Student: The target is bacterial large ribosomal subunit protein uL22: MEVSATAKYVRMSPQRGRAIARELPGLEINQAMATLAFMPNRAAAEIAKVVKSAAANAEHNYALDRDALRIQSVVVNDGPALRRFRAKSRGRVGMYVKRSGHITVTVEDGMT

The starting antibody Fv is: VH: EVQLVESGGGLVQPGGSLRLSCAASGLTVSKSIMRWVRQAPGKGLEWVSLITRSGFTNYADSVKGRFIISRHNSKNILYLQMNSLRAEDTAVYFCARFRRPSDFDVWGQGTAVTVSA VL: DIQLTQSPSFLSASVGDRVTITCRASQGIEKYLAWYQQKPGRAPKLLIYAASSLRSGVPSRFSGSGSGTVFTLTISSLQPEDFATYYCQQNYLARATFGQGTKLEIK

Structure prediction before any mutation:
């Protein structure tokens, strides 16, 4: 049985999110959470929230054993990007981009 | 050999309370998904409550707010505290272990609860 | 919640007959369906899990089939000890639900 959770419009770098996402398949939930906790960046923190949600969905809605769950997949898609402008010194305008992503975590029980 | 033995059933007046016990042997209550299922006289089976390994609890709408599932891990006992009892709660109450893929593979023999004036 | 409807509710048959009981779910439950036998005064006994997997110790005359929303329990050659009530139960959701039961009477 596979159970998913999705967070949309998450303020994070989708590219960094995908780099982290590649390391997670096959990990047990506690291993995934510990791995993400060592990463002091926003993408890891946001992915950790979605992992926790997927595990909770599996336990609460499907009565799956959390200790037997492992990450089946983590998918990070690009969300909308907003271009922002702010003044820099000497009358110049600097551009920066606020990026977002969509995170989908799928977990499965260890009986697959 | 795996066994579940229920106790604590009896006759009680409407509005009263009872606590059912389910003593387990050959399995560990705290490492299992445990459930209560009831059967009114001459009626079918009805799910009542569950407790997961992490301690998450859930209830059928008909008992939510009145019944409390719990466990004592060192004694290996599952409990069902039944408050504000009503005539429609009259049933035989079974405890059961749930696990995939075997579903409810272990059941107790049941304990009878009668709620009447 | 997922409703399970069994048919027939009552069934009378002779020893040696082939008997089929149907369970219909109100939504798709894949293969997450179990069949139980219950004799009067006893706890239910698991016969079939995962729609078609026979529990150890259950006679081979019992079989299950189906997926999605329609499932069947078949007894290929009815025996006198098969007098009982049969229940289907979904374990797709944590809030498990049971069918209303099929009472099998043996003539």
């Amino acid at each position: 049985m596979e159970v998913s959770a999705t967070a949309k419009y998450v303020r994070m770098s989708p590219q960094r999110g995908r780099a982290i996402a590649r390391e997670l398949p096959g990990l047990e939930i506690n291993q995934a959470m510990a791995t993400l906790a060592f990463m002091p960046n926003r993408a890891a923190a946001e992915i950790a929230k979605v992992v926790k949600s997927a595990a909770a969905n599996a336990e609460h809605n499907y009565a799956l054993d959390r200790d037997a769950l492992r990450i089946q997949s983590v998918v990070v898609n690009d969300g909308p990007a907003l271009r922002r402008f702010r003044a820099k010194s000497r009358g110049r305008v600097g551009m920066y981009v606020k990026r977002s992503g969509h995170i989908t975590v799928t977990v499965e029980d260890g009986m697959t | 050999e795996v066994q579940l033995v229920e106790s604590g059933g009896g006759l009680v007046q409407p509005g009263g309370s009872l606590r059912l016990s389910c003593a387990a042997s050959g399995l560990t209550v705290s490492k299992s998904i445990m459930r209560w299922v009831r059967q009114a006289p001459g009626k079918g089976l009805e799910w009542v409550s569950l407790i997961t390994r992490s301690g998450f609890t859930n209830y059928a709408d008909s008992v939510k707010g009145r019944f409390i599932i719990s466990r004592h891990n060192s004694k290996n006992i599952l409990y069902l505290q039944m408050n504000s009892l009503r005539a429609e709660d009259t049933a035989v109450y079974f405890c059961a272990r749930f696990r995939r893929p075997s579903d409810f593979d272990v059941w107790g023999q049941g304990t009878a609860v009668t709620v009447s004036a | 919640d997922i409703q399970l409807t069994q048919s027939p509710s009552f069934l009378s048959a002779s020893v040696g007959d082939r008997v089929t009981i149907t369970c219909r779910a109100s939504q798709g439950i894949e293969k997450y369906l179990a069949w139980y036998q219950q004799k009067p005064g006893r706890a239910p006994k698991l016969l079939i899990y995962a729609a078609s997997s026979l529990r150890s110790g259950v006679p081979s005359r019992f079989s299950g089939s189906g997926s999605g929303t329609v499932f069947t329990l078949t007894i290929s050659s009815l025996q006198p000890e098969d007098f009982a009530t049969y229940y289907c139960q979904q374990n797709y959701l944590a809030r498990a639900t049971f069918g209303q039961g099929t009472k099998l009477e043996i003539k």

Tutor: All structures and binding effects here come from computation, without any measurement.

Student: Numbering sequentially along each chain, with H: for heavy, L: for light and no prefix for the target, the first design has H:I33T and H:T52N. H:I33 grazes A63, while H:T52 hydrogen-bonds to E59 and packs against it. Is the predicted effect enhancing, neutral or detrimental?

Tutor: Detrimental, so the start remains the baseline. No reliable pose emerges, so disruption of the E59 bond is only a guess.

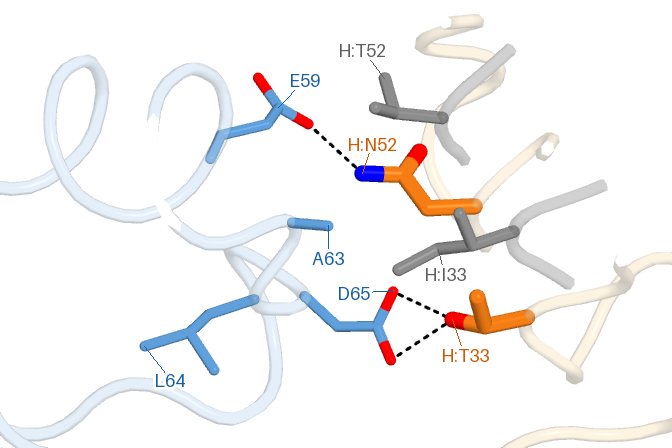
H:T52N and H:I33T near E59 and A63, with old side chains gray, new ones orange and target residues blue. Here and below, any dashes link polar atoms that lie close in one sampled model; the description keeps to bonds found in a majority of the models.

Student: H:R53 forms salt bridges with D65 and D67, and H:P101 has no steady contact. Would H:R53K with H:P101R be expected to beat the baseline?

Tutor: Most likely, yes; this becomes the baseline. Lysine keeps both bridges, and H:R101 brushes D109 and T112. H:S54 gains a backbone hydrogen bond to E59, and H:R100 meets M1. Added positive charge may suit these acidic surroundings, but neither mutation is isolated.

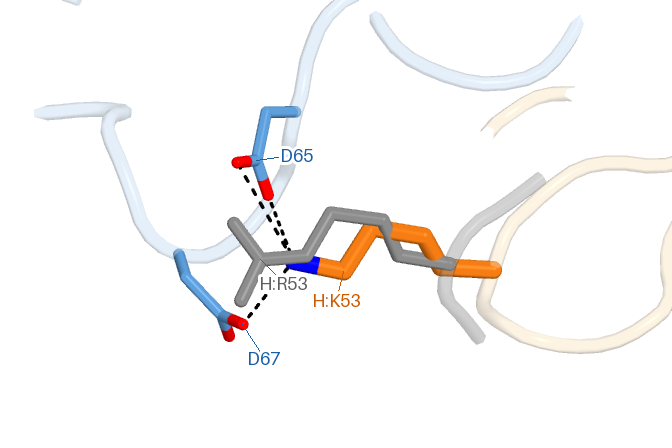
H:R53K beside D65 and D67.

Student: Are H:T52I, L:Y32D and L:Y92D predicted to strengthen or weaken binding? H:T52 holds E59, both tyrosines lie against M1, L:Y32 also bonds to its backbone, and L:Y92 touches Y62.

Tutor: To weaken it greatly, with no dependable pose. Plausibly isoleucine forfeits a hydrogen bond while the aspartates put charge against greasy side chains.

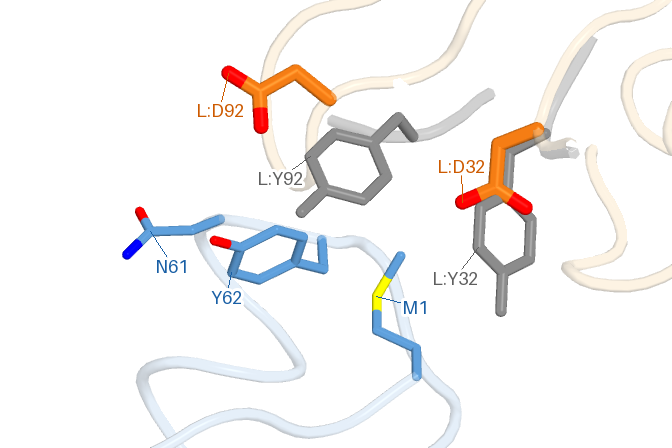
L:Y92D and L:Y32D near M1 and Y62, overlaid on the earlier design's pose.

Student: How would you classify H:T52R with H:F56T? H:T52 bonds to E59, and H:F56 rests on H60.

Tutor: Strongly detrimental, by prediction. Arginine bonds to the backbone of E59 and H60, but threonine only skims E59. The bonds from H:R100 to Y62 and from the H:S54 backbone to E59 vanish. Extra bulk and a missing ring may shift the fit.

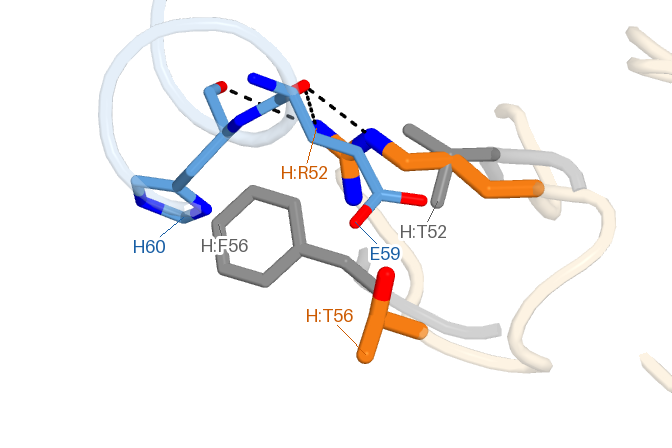
H:T52R and H:F56T beside E59 and H60.

Student: Would H:K53R, H:T57I and H:R101P outdo the baseline in the predictions? H:K53 pairs with D65 and D67, H:T57 lacks steady contact, and H:R101 brushes D109 and T112.

Tutor: Probably not; it would fall short. Arginine retains the bridges, isoleucine makes no contact and proline grazes T112. Two mutations undo the earlier gain, which supports that pair without separating them.

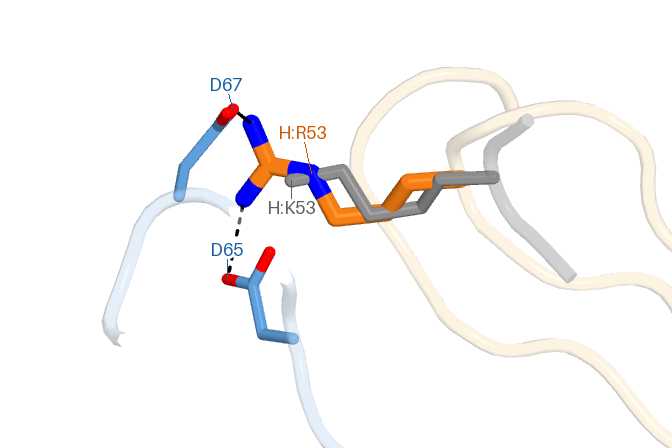
H:K53R beside D65 and D67.

Student: H:S54 bonds to E59, H:R100 bonds to the Y62 backbone and contacts M1 and L64, and L:L93 leans on Y62. What is predicted for H:S54T, H:R100K and L:L93R?

Tutor: Stronger predicted binding, and a new baseline. Threonine loses the backbone bond but keeps the other and adds packing on E59. Lysine preserves its predecessor's contacts, and arginine adds a hydrogen bond to Y62. Combining packing with polar bonds may help, though the credit is shared.

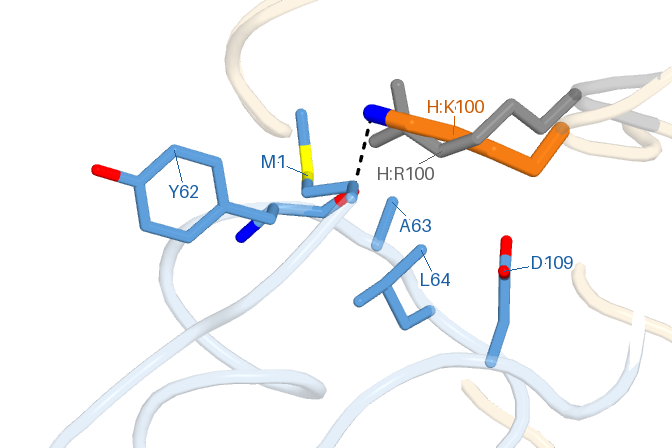
H:R100K among M1, Y62 and L64.

Student: H:I33 now sits against A63, and H:R101 against M111. How do you classify H:I33W with H:R101A?

Tutor: Neutral in the predictions, so the baseline stays. Tryptophan covers E59 as well as A63, while alanine just reaches T112. A gain and a loss may cancel, or both may be minor.

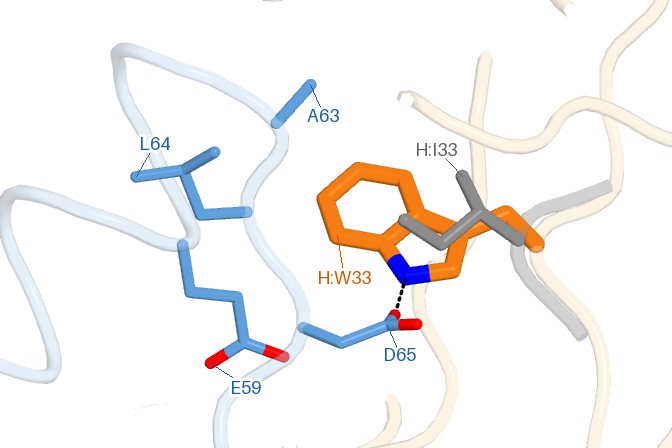
H:I33W near E59 and A63.

Student: H:F56 lies on H60, and L:A96 has no stable contact. If built, would H:F56Y with L:A96I be expected to bind better?

Tutor: Most likely, yes, and both carry forward. Tyrosine stays on H60, isoleucine makes no steady contact, and H:F98 loses A63. These contacts don't explain the gain.

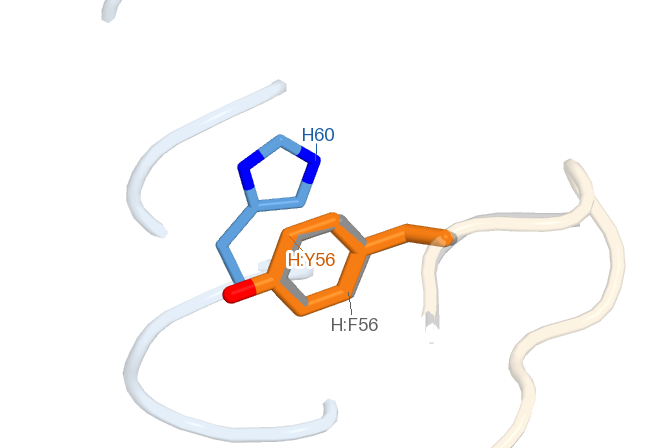
H:F56Y beside H60.

Student: Is L:E30D with L:R55Q predicted to strengthen or weaken binding? Neither original residue engages the target.

Tutor: Neither; predicted binding stays about the same. The replacements also sit clear of it.

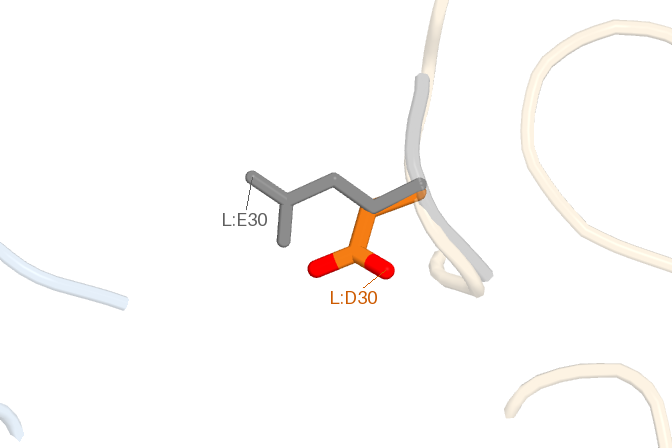
L:E30D, with no target residue close enough to show.

Student: Classify H:R101Y, L:Y92T and L:R93K. H:R101 grazes T112, L:Y92 covers M1 and Y62, and L:R93 bonds to Y62.

Tutor: Predicted detrimental. H:Y101 bonds to D109 and meets M111, but threonine hardly reaches M1 or Y62, and lysine packs without the hydrogen bond. Losing the ring at L:92 is a plausible cost.

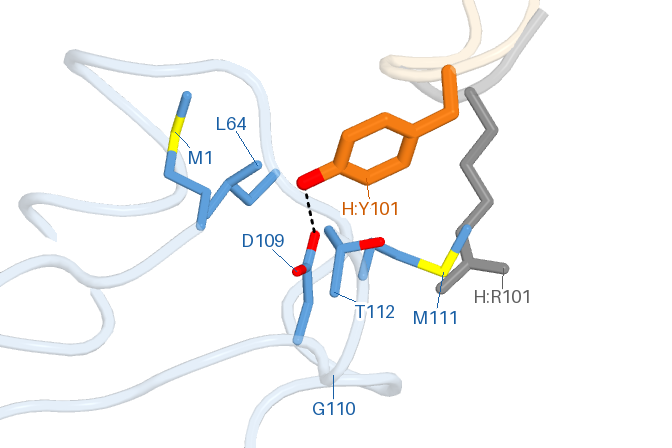
H:R101Y near D109 and M111.

Student: Would H:S32N, H:R99D and L:R55Q be expected to beat the baseline? None of these positions has a lasting contact.

Tutor: Probably not; they'd be even. No contacts appear there, which may be why even a charge reversal is tolerated.

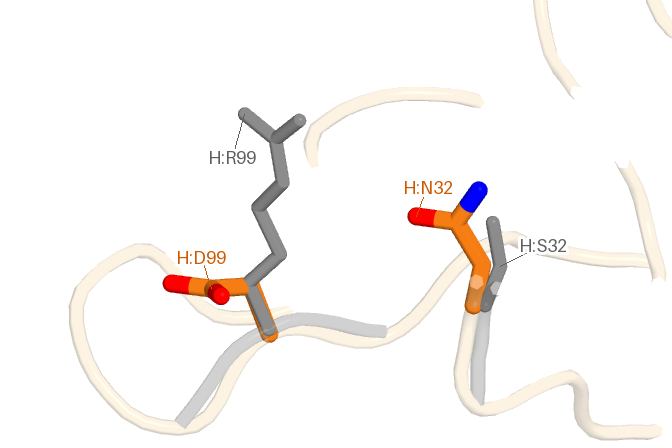
H:S32N and H:R99D, with no target residue nearby.

Student: What is predicted for H:R101T, L:N91T and L:A94L? H:R101 grazes T112 and L:N91 makes no contact. L:A94 nestles against N61, Y62 and A63, bonding backbone to backbone with N61.

Tutor: Weaker modelled binding. Neither threonine engages the target. Leucine keeps the backbone bond but trades Y62 for H60, and H:K53 loses packing on D65. The spot may be too tight for leucine.

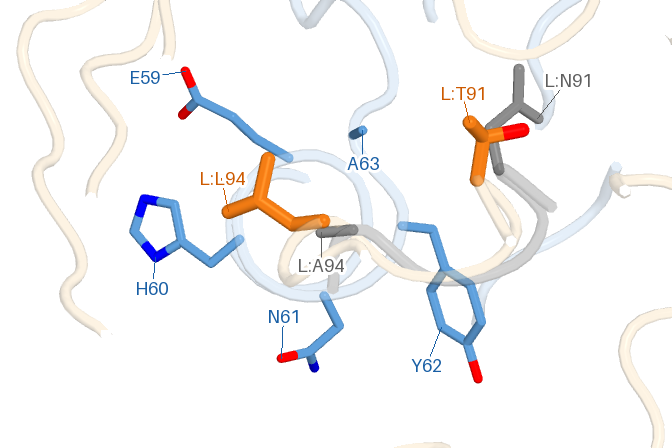
L:A94L and L:N91T near H60, N61, Y62 and A63.

Student: How do you classify H:R99D with L:K31N, both at positions without steady contacts?

Tutor: Computed as neutral. Neither replacement reaches the target, so these positive charges seem dispensable.

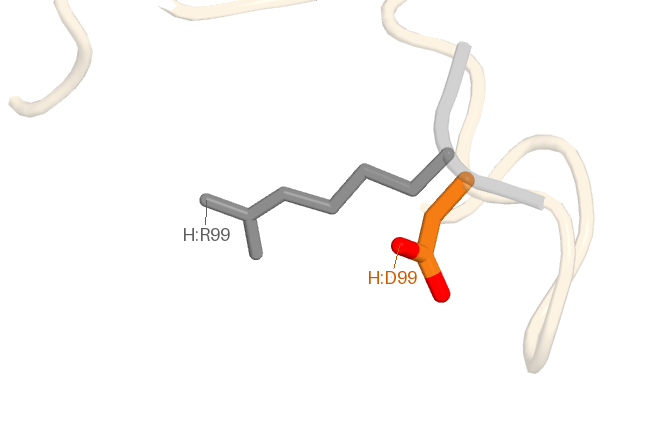
H:R99D, with no target residue in range.

Student: H:S102 and L:R55 also sit off the interface. Would H:S102T with L:R55Q be predicted to bind better?

Tutor: Probably not; I'd expect a tie, and both positions remain out of contact.

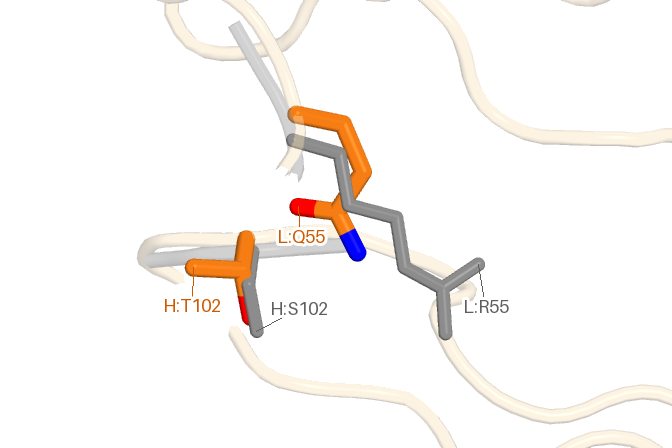
H:S102T and L:R55Q, with no target residue nearby.

Student: Does H:S102T with L:R93Q strengthen or weaken predicted binding? H:S102 is free of the target, while L:R93 packs against Y62 and bonds to it.

Tutor: Neither. Threonine stays clear, and glutamine only brushes N61 and Y62. The arginine's hydrogen bond therefore looks nonessential.

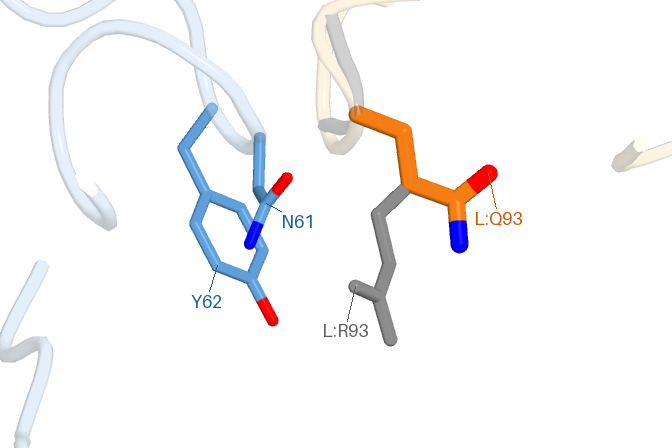
L:R93Q near N61 and Y62.

Student: Classify H:T52V with H:T54L. Both threonines hydrogen-bond to E59 and press against it.

Tutor: Predicted to be severely detrimental. Both replacements still touch E59, and leucine reaches R66, but both bonds disappear and H:K53 loses packing on D65. Valine nearly matches threonine's shape, so a carboxylate deprived of its hydroxyl partners is the likely problem.

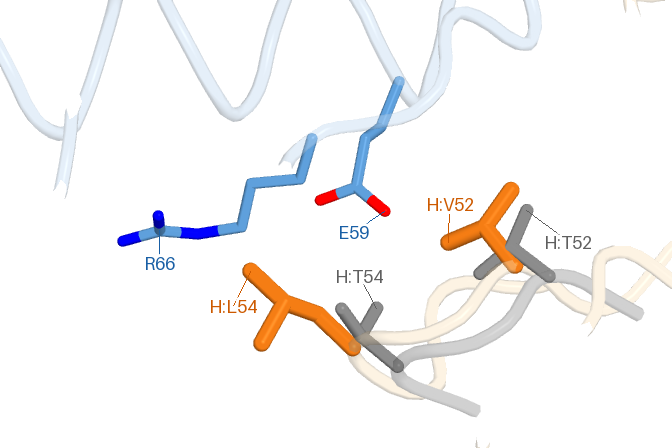
H:T54L and H:T52V near E59 and R66.

Student: Would H:K100G, H:R101F and L:Y32I beat the baseline in the predictions? H:K100 contacts M1, L64 and the Y62 backbone, H:R101 grazes T112, and L:Y32 rests on M1.

Tutor: Probably not; it would fall far short. Glycine loses all those contacts, phenylalanine skims D109, and isoleucine scarcely reaches M1. Uncovering the hydrophobic M1 and L64 probably costs much.

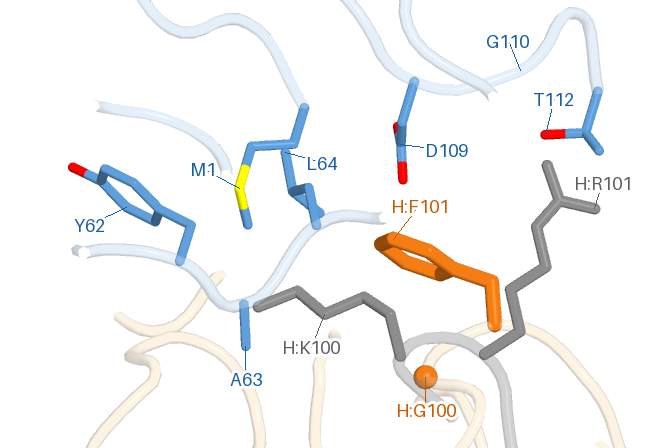
H:K100G and H:R101F near M1, Y62, L64 and D109.

Student: H:Y56 lies on H60, and H:R101 grazes T112. Are H:Y56N and H:R101Y predicted to strengthen or weaken binding?

Tutor: To weaken it. Asparagine leaves H60 and bonds to E59, while tyrosine bonds to D109 and the M1 backbone. The new bonds apparently cannot replace the ring on H60, though H:R101Y may itself hurt.

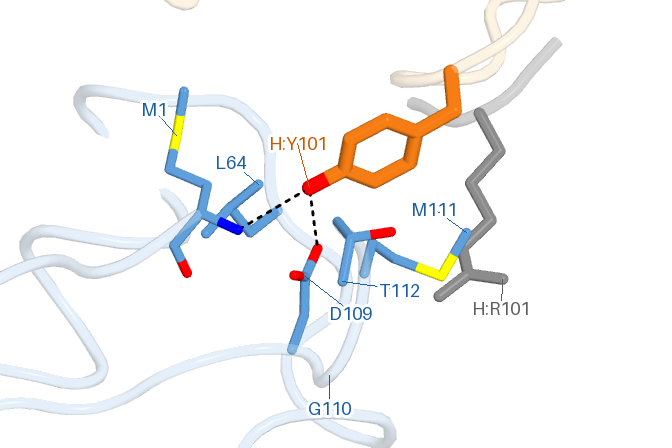
H:R101Y near M1, D109 and M111.

Student: Which design is best overall?

Tutor: The one carrying H:R53K, H:S54T, H:F56Y, H:R100K, H:P101R, L:L93R and L:A96I. It is predicted to bind far better than the start, with moderate confidence in its interface: VH: EVQLVESGGGLVQPGGSLRLSCAASGLTVSKSIMRWVRQAPGKGLEWVSLITKTGYTNYADSVKGRFIISRHNSKNILYLQMNSLRAEDTAVYFCARFRKRSDFDVWGQGTAVTVSA VL: DIQLTQSPSFLSASVGDRVTITCRASQGIEKYLAWYQQKPGRAPKLLIYAASSLRSGVPSRFSGSGSGTVFTLTISSLQPEDFATYYCQQNYRARITFGQGTKLEIK

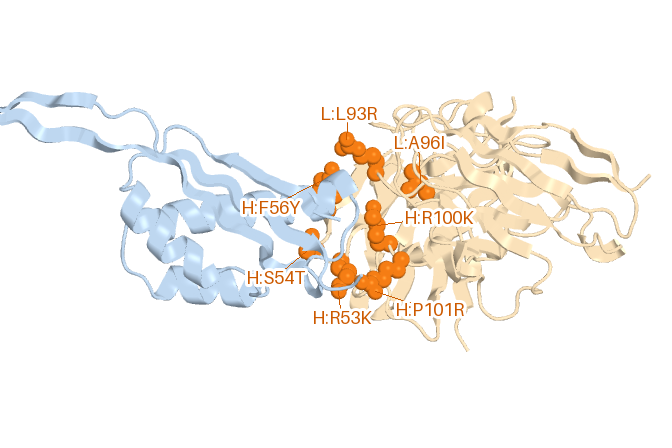
The final complex, with the target pale blue, the binder pale orange and side chains that differ from the start as orange spheres.

Student: What does this target want from a binder?

Tutor: The predictions favor small hydroxyl side chains at H:52 and H:54 for E59, a positive charge at H:53 for D65 and D67, and an aromatic ring at H:56 for H60. They favor a long side chain such as lysine at H:100, spanning M1 and L64 while bonding to the Y62 backbone. Tyrosines at L:32 and L:92 cover M1, the latter also Y62, and a small L:94 fits against N61.

Since mutations come in groups, individual roles are inferred. Still, the predictions argue against replacing H:T52, stripping those rings, shortening H:100 drastically, enlarging L:94, or chasing D109 at the expense of the central contacts.